Mutating an antibody Fv against an alcohol dehydrogenase N-terminal domain-containing protein

The target is an alcohol dehydrogenase N-terminal domain-containing protein from a marine metagenome, possibly just one domain of it.

Target sequence: MEKVAVIHAAFGEEPRTVAFVEVPKGATVNEKLELAFKLTNNIDCGWWENEEVTPMFPDKEGCRSTSVGDMVLVGTEKYVCENVGWEKI

Starting heavy chain (HC) and light chain (LC), each numbered sequentially: VH: EVQLVESGGGLVQPGGSLRLSCAASGFTITNADMHWVRQAPGKGLEWVAYINPGTGSTSYADSVKGRFTISADTSKNTAYLQMNSLRAEDTAVYYCARIPLYYSGGRYFNLGDGFDYWGQGTLVTVSS VL: DIQMTQSPSSLSASVGDRVTITCRASQSIRRFLAWYQQKPGKAPKLLIYSASRLQSGVPSRFSGSRSGTDFTLTISSLQPEDFATYYCQQEILYPYTFGQGTKVEIK

This is the structural model for those sequences.
């Protein structure tokens, strides 16, 4: 497993690293990005409760779902979430 | 009620081609990832390919890359598998199956809910 | 590719028995595992998704659990209609892969 950083910056917010997410080392970059997105969305419970996720905020505060305009850092490369796919920046 | 109905299977010689169809009803295929899974006679299940009909995203098993093409026609609510350069080892029952998509964070995505609906399967036999 | 190894390949059991089928992933797949039942001549049917969540309409005698990369399907009291082959499947990475299957025969 390796870790990727999820950065919330959508909606004009100041960029903030909100979590590290564990992803398989053998995954492609796109697979890592998609896993990071799905594991930081509030569908059934607060996403910070997912075992793959290390939140960078106190549990009591919670955090919004990762959305279009947020970013994921894979190694040294940063990607912006689009409504279809990801854009390297 | 959700239904998936495959058609287009049959007997074909090695090197030949077939096109399978998966007609969906009870849901709009843009709300799902559409998959093909095959099962050789007396054998286990093997994932073949998927398409997200809304985005056109696809992926293929290595055993079929370059020979098979998955596609979707949203106006007909139907997914397709074009199979070219067929080999004896492609002989199998081909199932169409779906994984439902969720909308959150401004996009659709698959949450890992499994293949909740399957078609009845269509038999493809590749033999001289 | 992630290999899924099922055990046993087949078993025979009596109505009312507790049946346990195991599946091991070759690497971590977290909770991204599903179980399917397949009867002869029929399509597979989803029983369990997300390692332990029971699909709607599936009898409560079926349950799933996870310990690390080891996953278990349990049938608490085997019924005559449970004669089938069972498959596990990982859905963390493409290609999605299935276990080789476990055939359950009723004595």
């Amino acid at each position: 497993m390796e870790k990727v950083a999820v950065i919330h910056a959508a909606f004009g917010e100041e960029p903030r690293t909100v979590a590290f997410v564990e992803v398989p080392k053998g995954a492609t970059v796109n697979e890592k990005l998609e896993l990071a997105f799905k594991l930081t969305n509030n569908i059934d419970c607060g996403w910070w409760e997912n075992e793959e996720v290390t939140p960078m905020f106190p549990d009591k505060e919670g955090c919004r779902s990762t959305s279009v305009g947020d970013m994921v850092l894979v190694g040294t490369e940063k990607y912006v979430c689009e409504n279809v796919g990801w854009e390297k920046i | 009620e959700v239904q998936l109905v495959e058609s287009g299977g049959g007997l074909v010689q090695p090197g030949g081609s077939l096109r399978l169809s998966c007609a969906a009803s009870g849901f709009t295929i843009t709300n799902a990832d559409m998959h093909w899974v095959r099962q050789a006679p007396g054998k286990g299940l093997e994932w073949v390919a998927y398409i997200n009909p809304g985005t056109g995203s696809t992926s293929y098993a290595d055993s079929v890359k370059g020979r098979f093409t998955i596609s979707a026609d949203t106006s007909k609510n139907t997914a397709y598998l074009q199979m070219n350069s067929l080999r004896a080892e492609d002989t199998a029952v081909y199932y169409c199956a779906r994984i439902p998509l969720y909308y959150s964070g401004g996009r659709y995505f698959n949450l890992g809910d499994g293949f909740d609906y399957w078609g009845q399967g269509t038999l493809v036999t590749v033999s001289s | 590719d992630i290999q899924m190894t099922q055990s046993p390949s087949s078993l025979s059991a009596s109505v009312g028995d507790r049946v346990t089928i195991t599946c091991r992933a070759s690497q971590s797949i977290r909770r991204f595992l599903a179980w399917y039942q397949q009867k002869p001549g029929k399509a597979p049917k989803l029983l369990i998704y997300s390692a332990s969540r029971l699909q709607s309409g599936v009898p409560s005698r079926f349950s799933g659990s996870r310990s690390g990369t080891d996953f278990t399907l349990t049938i608490s009291s085997l019924q005559p209609e449970d004669f089938a082959t069972y498959y596990c499947q990982q859905e963390i990475l493409y290609p999605y892969t299935f276990g080789q299957g476990t055939k359950v025969e009723i004595k």

All structures here are modeled, and every binding effect is a prediction drawn from them rather than a measurement.

Q: If LC p.Tyr94His is made in the starting design, does binding suffer?

A: No, it is predicted to hold steady. This CDR-L3 residue hydrogen bonds to target Glu31 through its backbone, which histidine does just as tyrosine does. The starting design remains the parent, the best design so far, on which the next trial builds.

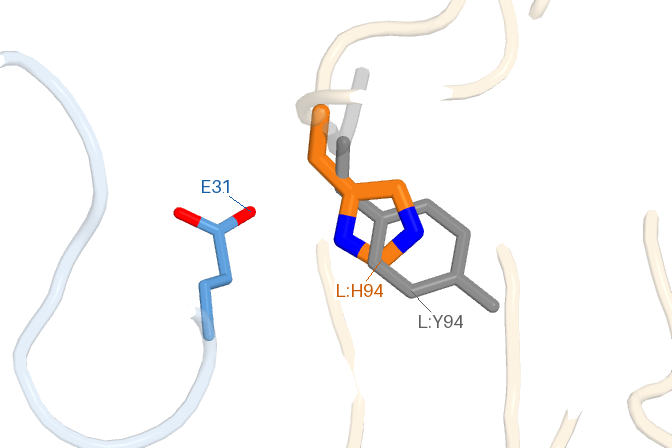
LC p.Tyr94His beside target Glu31, with the old side chain gray, the new one orange and the target's residues blue. These views use one predicted model apiece and draw its polar contacts as dashes; the description keeps to bonds found in a majority of the models.

Q: Relative to the parent, does LC p.Glu91Thr raise or lower binding?

A: It most likely raises it, by prediction. Neither residue makes a lasting contact with the target from this CDR-L3 position, so contacts do not explain the gain. Removing a negative charge may suit a target site rich in acidic residues. This variant becomes the parent.

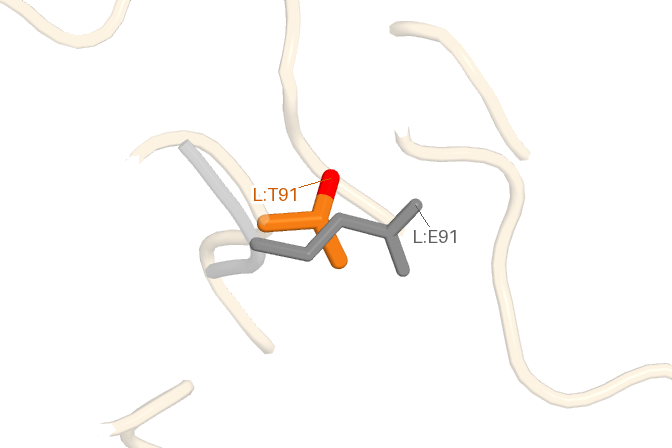
LC p.Glu91Thr, with no target residue near enough to draw.

Q: Is HC p.Thr55Asn/p.Tyr108Arg worth making?

A: Not for binding, where little change is expected. In CDR-H2, asparagine rests against target Val84 as threonine does. HC position 108, in CDR-H3, stays clear of the target with either side chain. LC Phe32 loses touch with target Leu35, at no evident net cost. The parent stays.

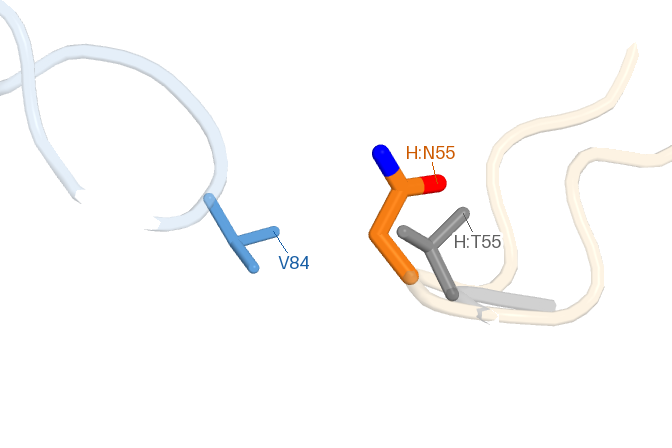
HC p.Thr55Asn beside target Val84.

Q: Does HC p.Thr55Asn/p.Tyr102Pro/p.Ser104Arg/p.Arg107Lys give a better, worse or equivalent binder?

A: A far worse one is predicted. The variant cannot be placed reliably on the target, so its contacts are unknown. In the parent's CDR-H3, Tyr102 lies against target Ile43, Ser104 hydrogen bonds to target Asn41, and Arg107 forms a salt bridge with target Glu34. Proline could bend the loop, and arginine could crowd the serine's site, but no mutation can be singled out. The parent stays.

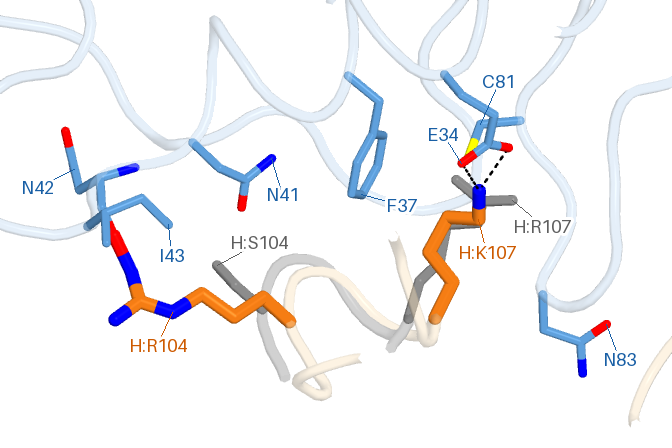
HC p.Ser104Arg/p.Arg107Lys with target Glu34, Phe37, Asn41, Ile43 and Asn83.

Q: Does HC p.Arg107Lys with LC p.Ser28Tyr/p.Arg31Asn/p.Arg53Leu retain, exceed or fall short of the parent's binding?

A: It is predicted to fall far short. LC Arg31 in CDR-L1 and LC Arg53 in CDR-L2 give up their salt bridges to target Glu52 and Asp44. LC Tyr28 gains hydrogen bonds to target Glu51 and Glu52, while LC Arg30 trades its bridges with target Glu22 and Glu51 for one with Glu52. HC Lys107 keeps the bridge to target Glu34 but touches less around it. Poorer charge pairing with this acidic surface is a plausible cause, though nothing isolates it. The parent stays.

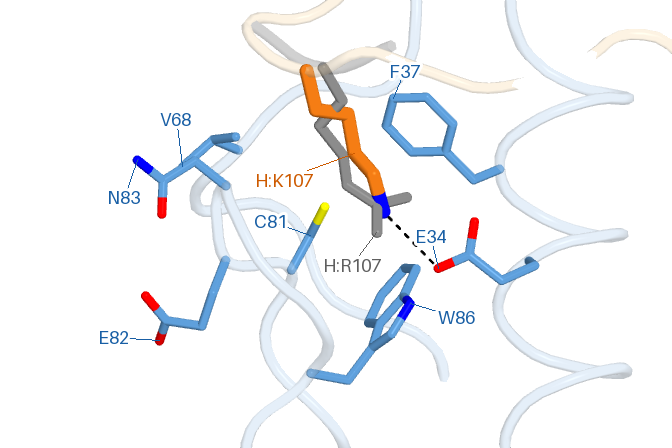
HC p.Arg107Lys with target Glu34, Phe37, Val68, Cys81, Glu82 and Asn83.

Q: What is the binding consequence of HC p.Gly105Leu?

A: Decline, predicted to be steep. The parent's Gly105, in CDR-H3, makes a backbone-to-backbone hydrogen bond with target Val68, whereas the leucine variant has no dependable bound arrangement. Glycine probably suits this close approach because it is small and adopts backbone angles that other residues resist. The parent stays.

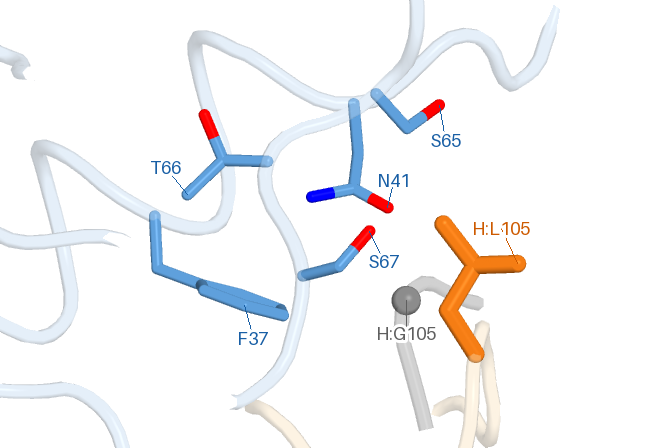
HC p.Gly105Leu with target Phe37, Asn41, Ser65, Thr66 and Ser67.

Q: If HC p.Gly105Thr/p.Phe109Val/p.Gly112Glu and LC p.Phe32Ile are made together, does binding suffer?

A: Yes, it is predicted to suffer badly, and the modeled placement is too uncertain to give contacts. In the parent, HC Phe109 lies against target Phe37, Lys38, Asn41 and Ile43, LC Phe32 meets target Leu35, and HC Gly112 grazes target Lys38. Smaller side chains may leave gaps where the rings sit, and losing HC Gly105 is already costly by itself. The parent stays.

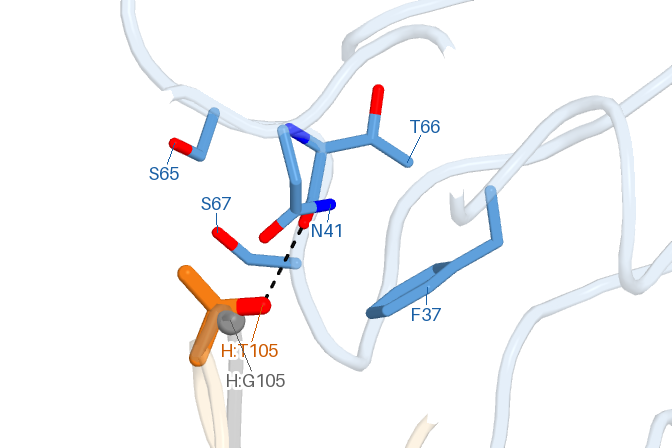
HC p.Gly105Thr with target Phe37, Asn41, Ser65, Thr66 and Ser67.

Q: Should HC p.Ser104Leu/p.Gly112Val raise or lower binding relative to the parent?

A: It is expected to lower it sharply. Leucine cannot replace the serine's hydrogen bond to target Asn41 and only brushes that area, while HC Val112 is out of contact. HC Tyr102 leaves target Ile43, and HC Asn110 loses its backbone hydrogen bond to target Lys38. Gains elsewhere, including a salt bridge from HC Asp113 to that lysine, do not compensate. The added bulk seems to unsettle CDR-H3, though either mutation could be responsible. The parent stays.

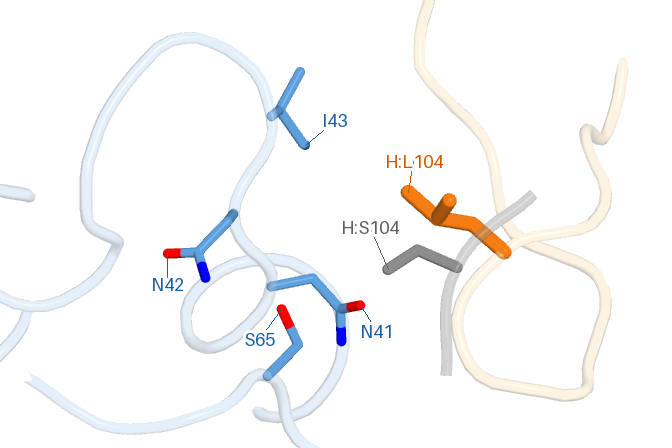
HC p.Ser104Leu with target Asn41, Asn42, Ile43 and Ser65.

Q: Is HC p.Arg107Lys with LC p.Arg30Phe worth making?

A: Probably, yes, as a gain in binding is predicted. HC Lys107 keeps the salt bridge to target Glu34 and still lies along target Phe37, Cys81 and Asn83, though it loses the arginine's contact with Val68 and hydrogen bond to the Glu82 backbone. In CDR-L1, Phe30 gives up salt bridges to target Glu22 and Glu51 and rests against Met1, Glu22 and Glu52. A broad ring may serve better than exposed ion pairs, which compete with water, but the credit cannot be divided. Both mutations enter the parent.

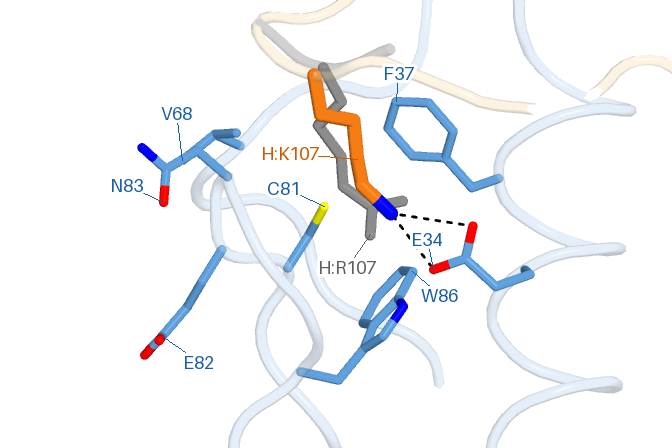
HC p.Arg107Lys with target Glu34, Phe37, Cys81, Asn83 and their neighbors.

Q: Is the variant with HC p.Gly106Ala and LC p.Phe30Met/p.Arg31Lys/p.Ile92Lys better, worse or equivalent?

A: Its predicted binding is much worse. HC Ala106 settles against target Val68, but LC Met30 exchanges target Met1 and Glu22 for Leu39, and LC Lys31 lacks the arginine's salt bridge to target Glu52. In CDR-L3, Lys92 still meets target Pro24 and Leu35, bringing a charge to a nonpolar patch. Nearby, LC Phe32 and Leu93 lose target Leu35 and Ala27, respectively. Looser hydrophobic packing may be the problem, but the mutations are not separated. The parent stays.

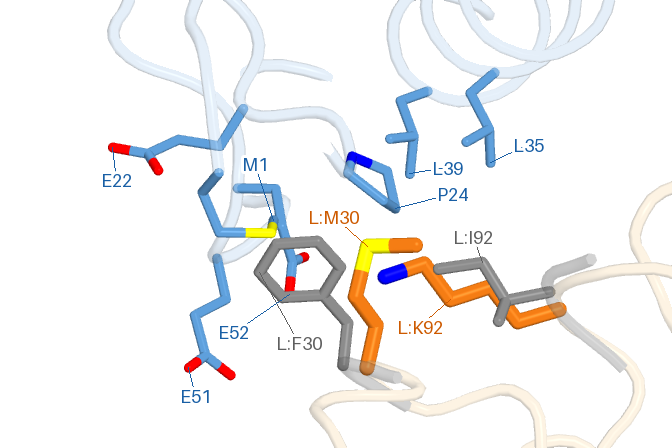
LC p.Phe30Met/p.Ile92Lys with target Met1, Glu22, Pro24, Leu35, Leu39 and Glu52.

Q: Does HC p.Ile99Ala/p.Asn110Asp with LC p.Arg31Lys/p.Tyr94Leu retain, exceed or fall short of the parent's binding?

A: It exceeds it in the prediction. HC Asp110 keeps the backbone hydrogen bond to target Lys38, and its negative charge may suit that lysine, although no salt bridge appears. LC Leu94 makes a backbone hydrogen bond to target Glu31, which the parent's tyrosine only skims. HC position 99 stays away from the target. LC Lys31 drops the bridge to target Glu52, and LC Phe30 leaves target Glu22, so the contacts explain the gain poorly. All four mutations join the parent.

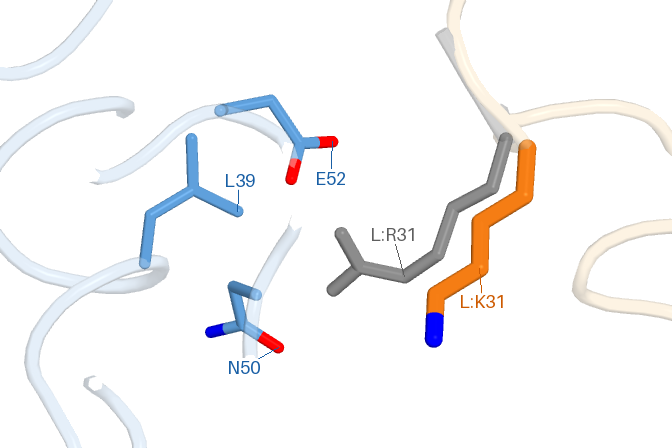
LC p.Arg31Lys with target Leu39, Asn50 and Glu52.

Q: What verdict describes the binding consequence of HC p.Lys107Ile with LC p.Gln27Trp?

A: Decline, and a large one is expected. HC Ile107 still touches target Phe37 and Asn83, but loses Cys81 and cannot pair with Glu34. In CDR-L1, Trp27 loses the glutamine's hydrogen bond to the backbone of target Lys25 and gains nothing. Each mutation swaps a polar link for a hydrophobic side chain, and either loss could matter. The parent stays.

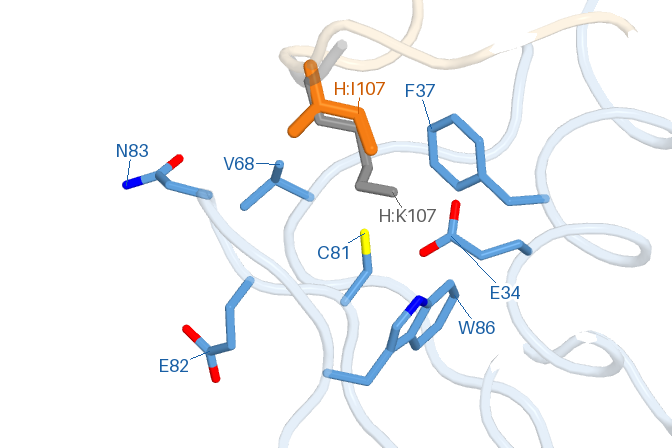
HC p.Lys107Ile with target Glu34, Phe37, Cys81 and Asn83.

Q: Does binding suffer if LC p.Ser28Met/p.Phe30Val is made?

A: Yes, a drop is predicted. LC Met28 reaches target Met1, whereas the serine only grazes target Pro24. LC Val30 touches target Glu51 and Glu52, as the phenylalanine does. The contacts show no clear cause, though valine offers less surface than a ring. The parent stays.

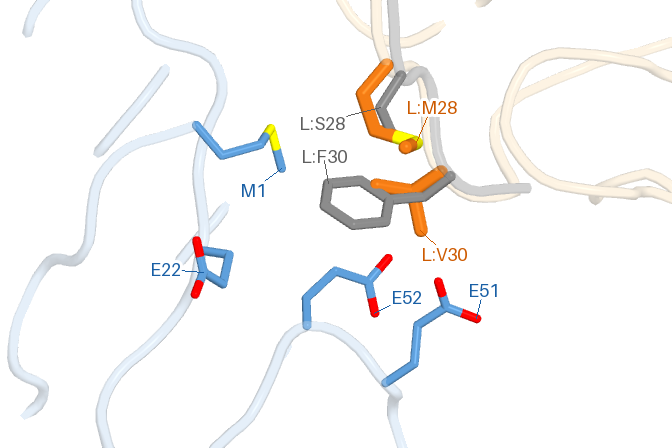
LC p.Ser28Met/p.Phe30Val with target Met1, Glu22, Glu51 and Glu52.

Q: Compared with the parent, does LC p.Ile92Ser raise or lower binding?

A: It lowers predicted binding greatly. Isoleucine sits against target Pro24 and Leu35, while the small, polar serine only skims Leu35 and Lys38. The effect spreads: LC Leu93 leaves target Ala27, HC Asp110 loses its hydrogen bond to target Lys38, and HC Asp113 comes close to the like-charged target Asp44. Since this mutation is made alone, it suggests that the isoleucine helps seat both chains. The parent stays.

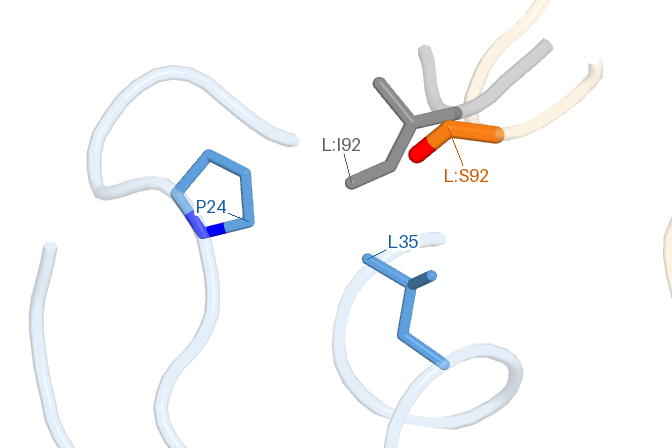
LC p.Ile92Ser with target Pro24 and Leu35.

Q: Is it worth combining HC p.Tyr102Val/p.Gly105Lys with LC p.Phe32Pro/p.Ile92Tyr?

A: Probably not, since binding is predicted to fall a long way. HC Lys105 keeps the backbone bond to target Val68 and reaches Ser65 and Ser67, so a side chain can be accommodated here, perhaps with strain. HC Val102 scarcely reaches target Ile43. LC Pro32 gives up the ring's hold on target Leu35, Lys38 and Leu39, and LC Tyr92 keeps target Pro24 but not Leu35. The lost hydrophobic contact plausibly outweighs new backbone hydrogen bonds from CDR-H3. The parent stays.

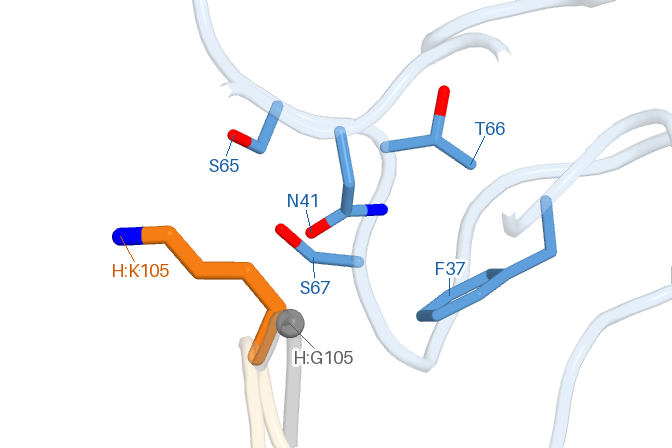
HC p.Gly105Lys with target Phe37, Asn41, Ser65, Thr66 and Ser67.

Q: Does HC p.Leu111Arg with LC p.Ile92Lys make a better, worse or equivalent binder?

A: A considerably worse one, as modeled. HC Arg111 stays against target Ile43, putting a charged side chain by a hydrophobic one. LC Lys92 keeps target Leu35, gains a salt bridge to Glu52 and a backbone hydrogen bond to Lys38, but leaves Pro24. LC Leu93 again loses target Ala27, and HC Asp110 its bond to target Lys38. The new polar links appear to be poor substitutes for the original fit. The parent stays.

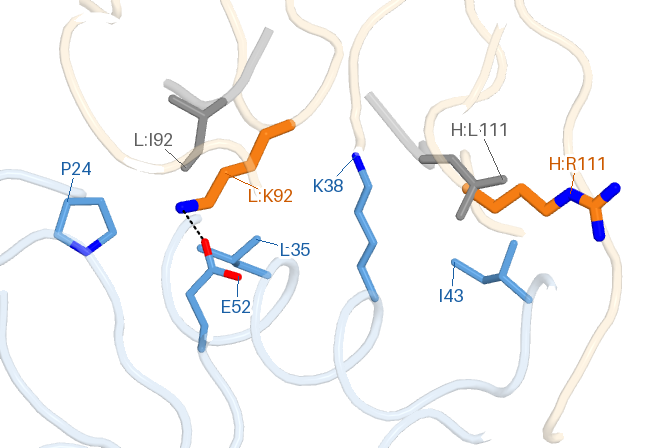
LC p.Ile92Lys and HC p.Leu111Arg with target Pro24, Leu35, Lys38, Ile43 and Glu52.

Q: Does LC p.Phe30Leu/p.Leu94Trp retain, exceed or fall short of the parent's binding?

A: It is expected to fall short. LC Leu30 keeps target Glu52 but trades Glu51 for Met1. LC Trp94 retains the backbone hydrogen bond to target Glu31 and also leans against that residue. Losing the ring at LC position 30 may be the cost, but the tryptophan could contribute. The parent stays.

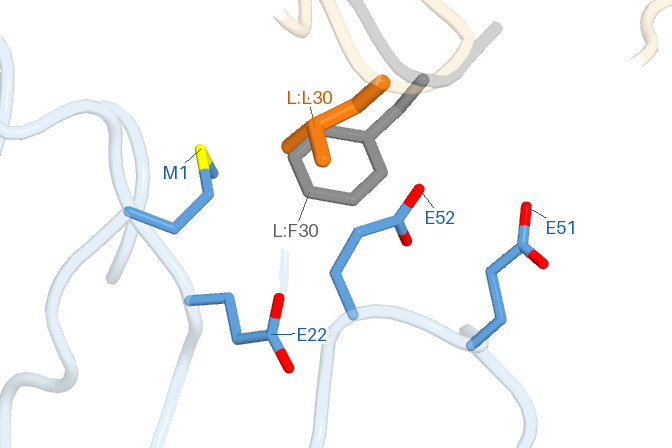
LC p.Phe30Leu with target Met1, Glu22, Glu51 and Glu52.

Q: Which design is best overall?

A: The one carrying HC p.Ile99Ala/p.Arg107Lys/p.Asn110Asp and LC p.Arg30Phe/p.Arg31Lys/p.Glu91Thr/p.Tyr94Leu. It is predicted to bind far better than the starting design, and its interface is modeled with confidence.

Final sequences: VH: EVQLVESGGGLVQPGGSLRLSCAASGFTITNADMHWVRQAPGKGLEWVAYINPGTGSTSYADSVKGRFTISADTSKNTAYLQMNSLRAEDTAVYYCARAPLYYSGGKYFDLGDGFDYWGQGTLVTVSS VL: DIQMTQSPSSLSASVGDRVTITCRASQSIFKFLAWYQQKPGKAPKLLIYSASRLQSGVPSRFSGSRSGTDFTLTISSLQPEDFATYYCQQTILLPYTFGQGTKVEIK

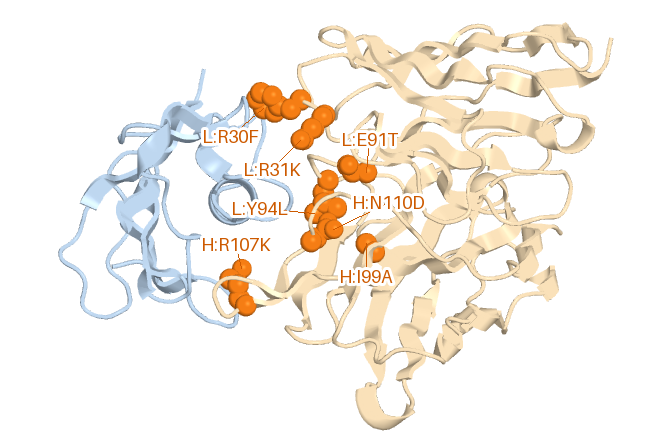
The whole final complex, with the target pale blue, the binder pale orange and side chains that differ from the start as orange spheres.

Q: What does this target want from a binder?

A: In CDR-H3, the predictions favor Gly105 for the backbone approach to target Val68, a small polar Ser104 for target Asn41, and a long, positive side chain at position 107 for target Glu34. HC Phe109 covers target Phe37 and Lys38, while HC Tyr102 and Leu111 supply hydrophobic contact with target Ile43.

On the light chain, they favor Ile92 against target Pro24 and Leu35, flanked by Leu93 and Phe32, and a phenylalanine at position 30 beside target Glu51 and Glu52. LC Arg53 and framework Arg66 pair with target Asp44 and Glu51. Threonine is preferred to glutamate at LC position 91. LC position 94 and HC position 110 bond through their backbones and tolerate some change.

The predictions argue most directly against leucine at HC position 105 and serine at LC position 92, the losses traced to single mutations. Evidence from combined mutations also discourages bulk at HC position 104, replacing the interface's aromatic rings, and trading hydrophobic contact for extra polar bonds.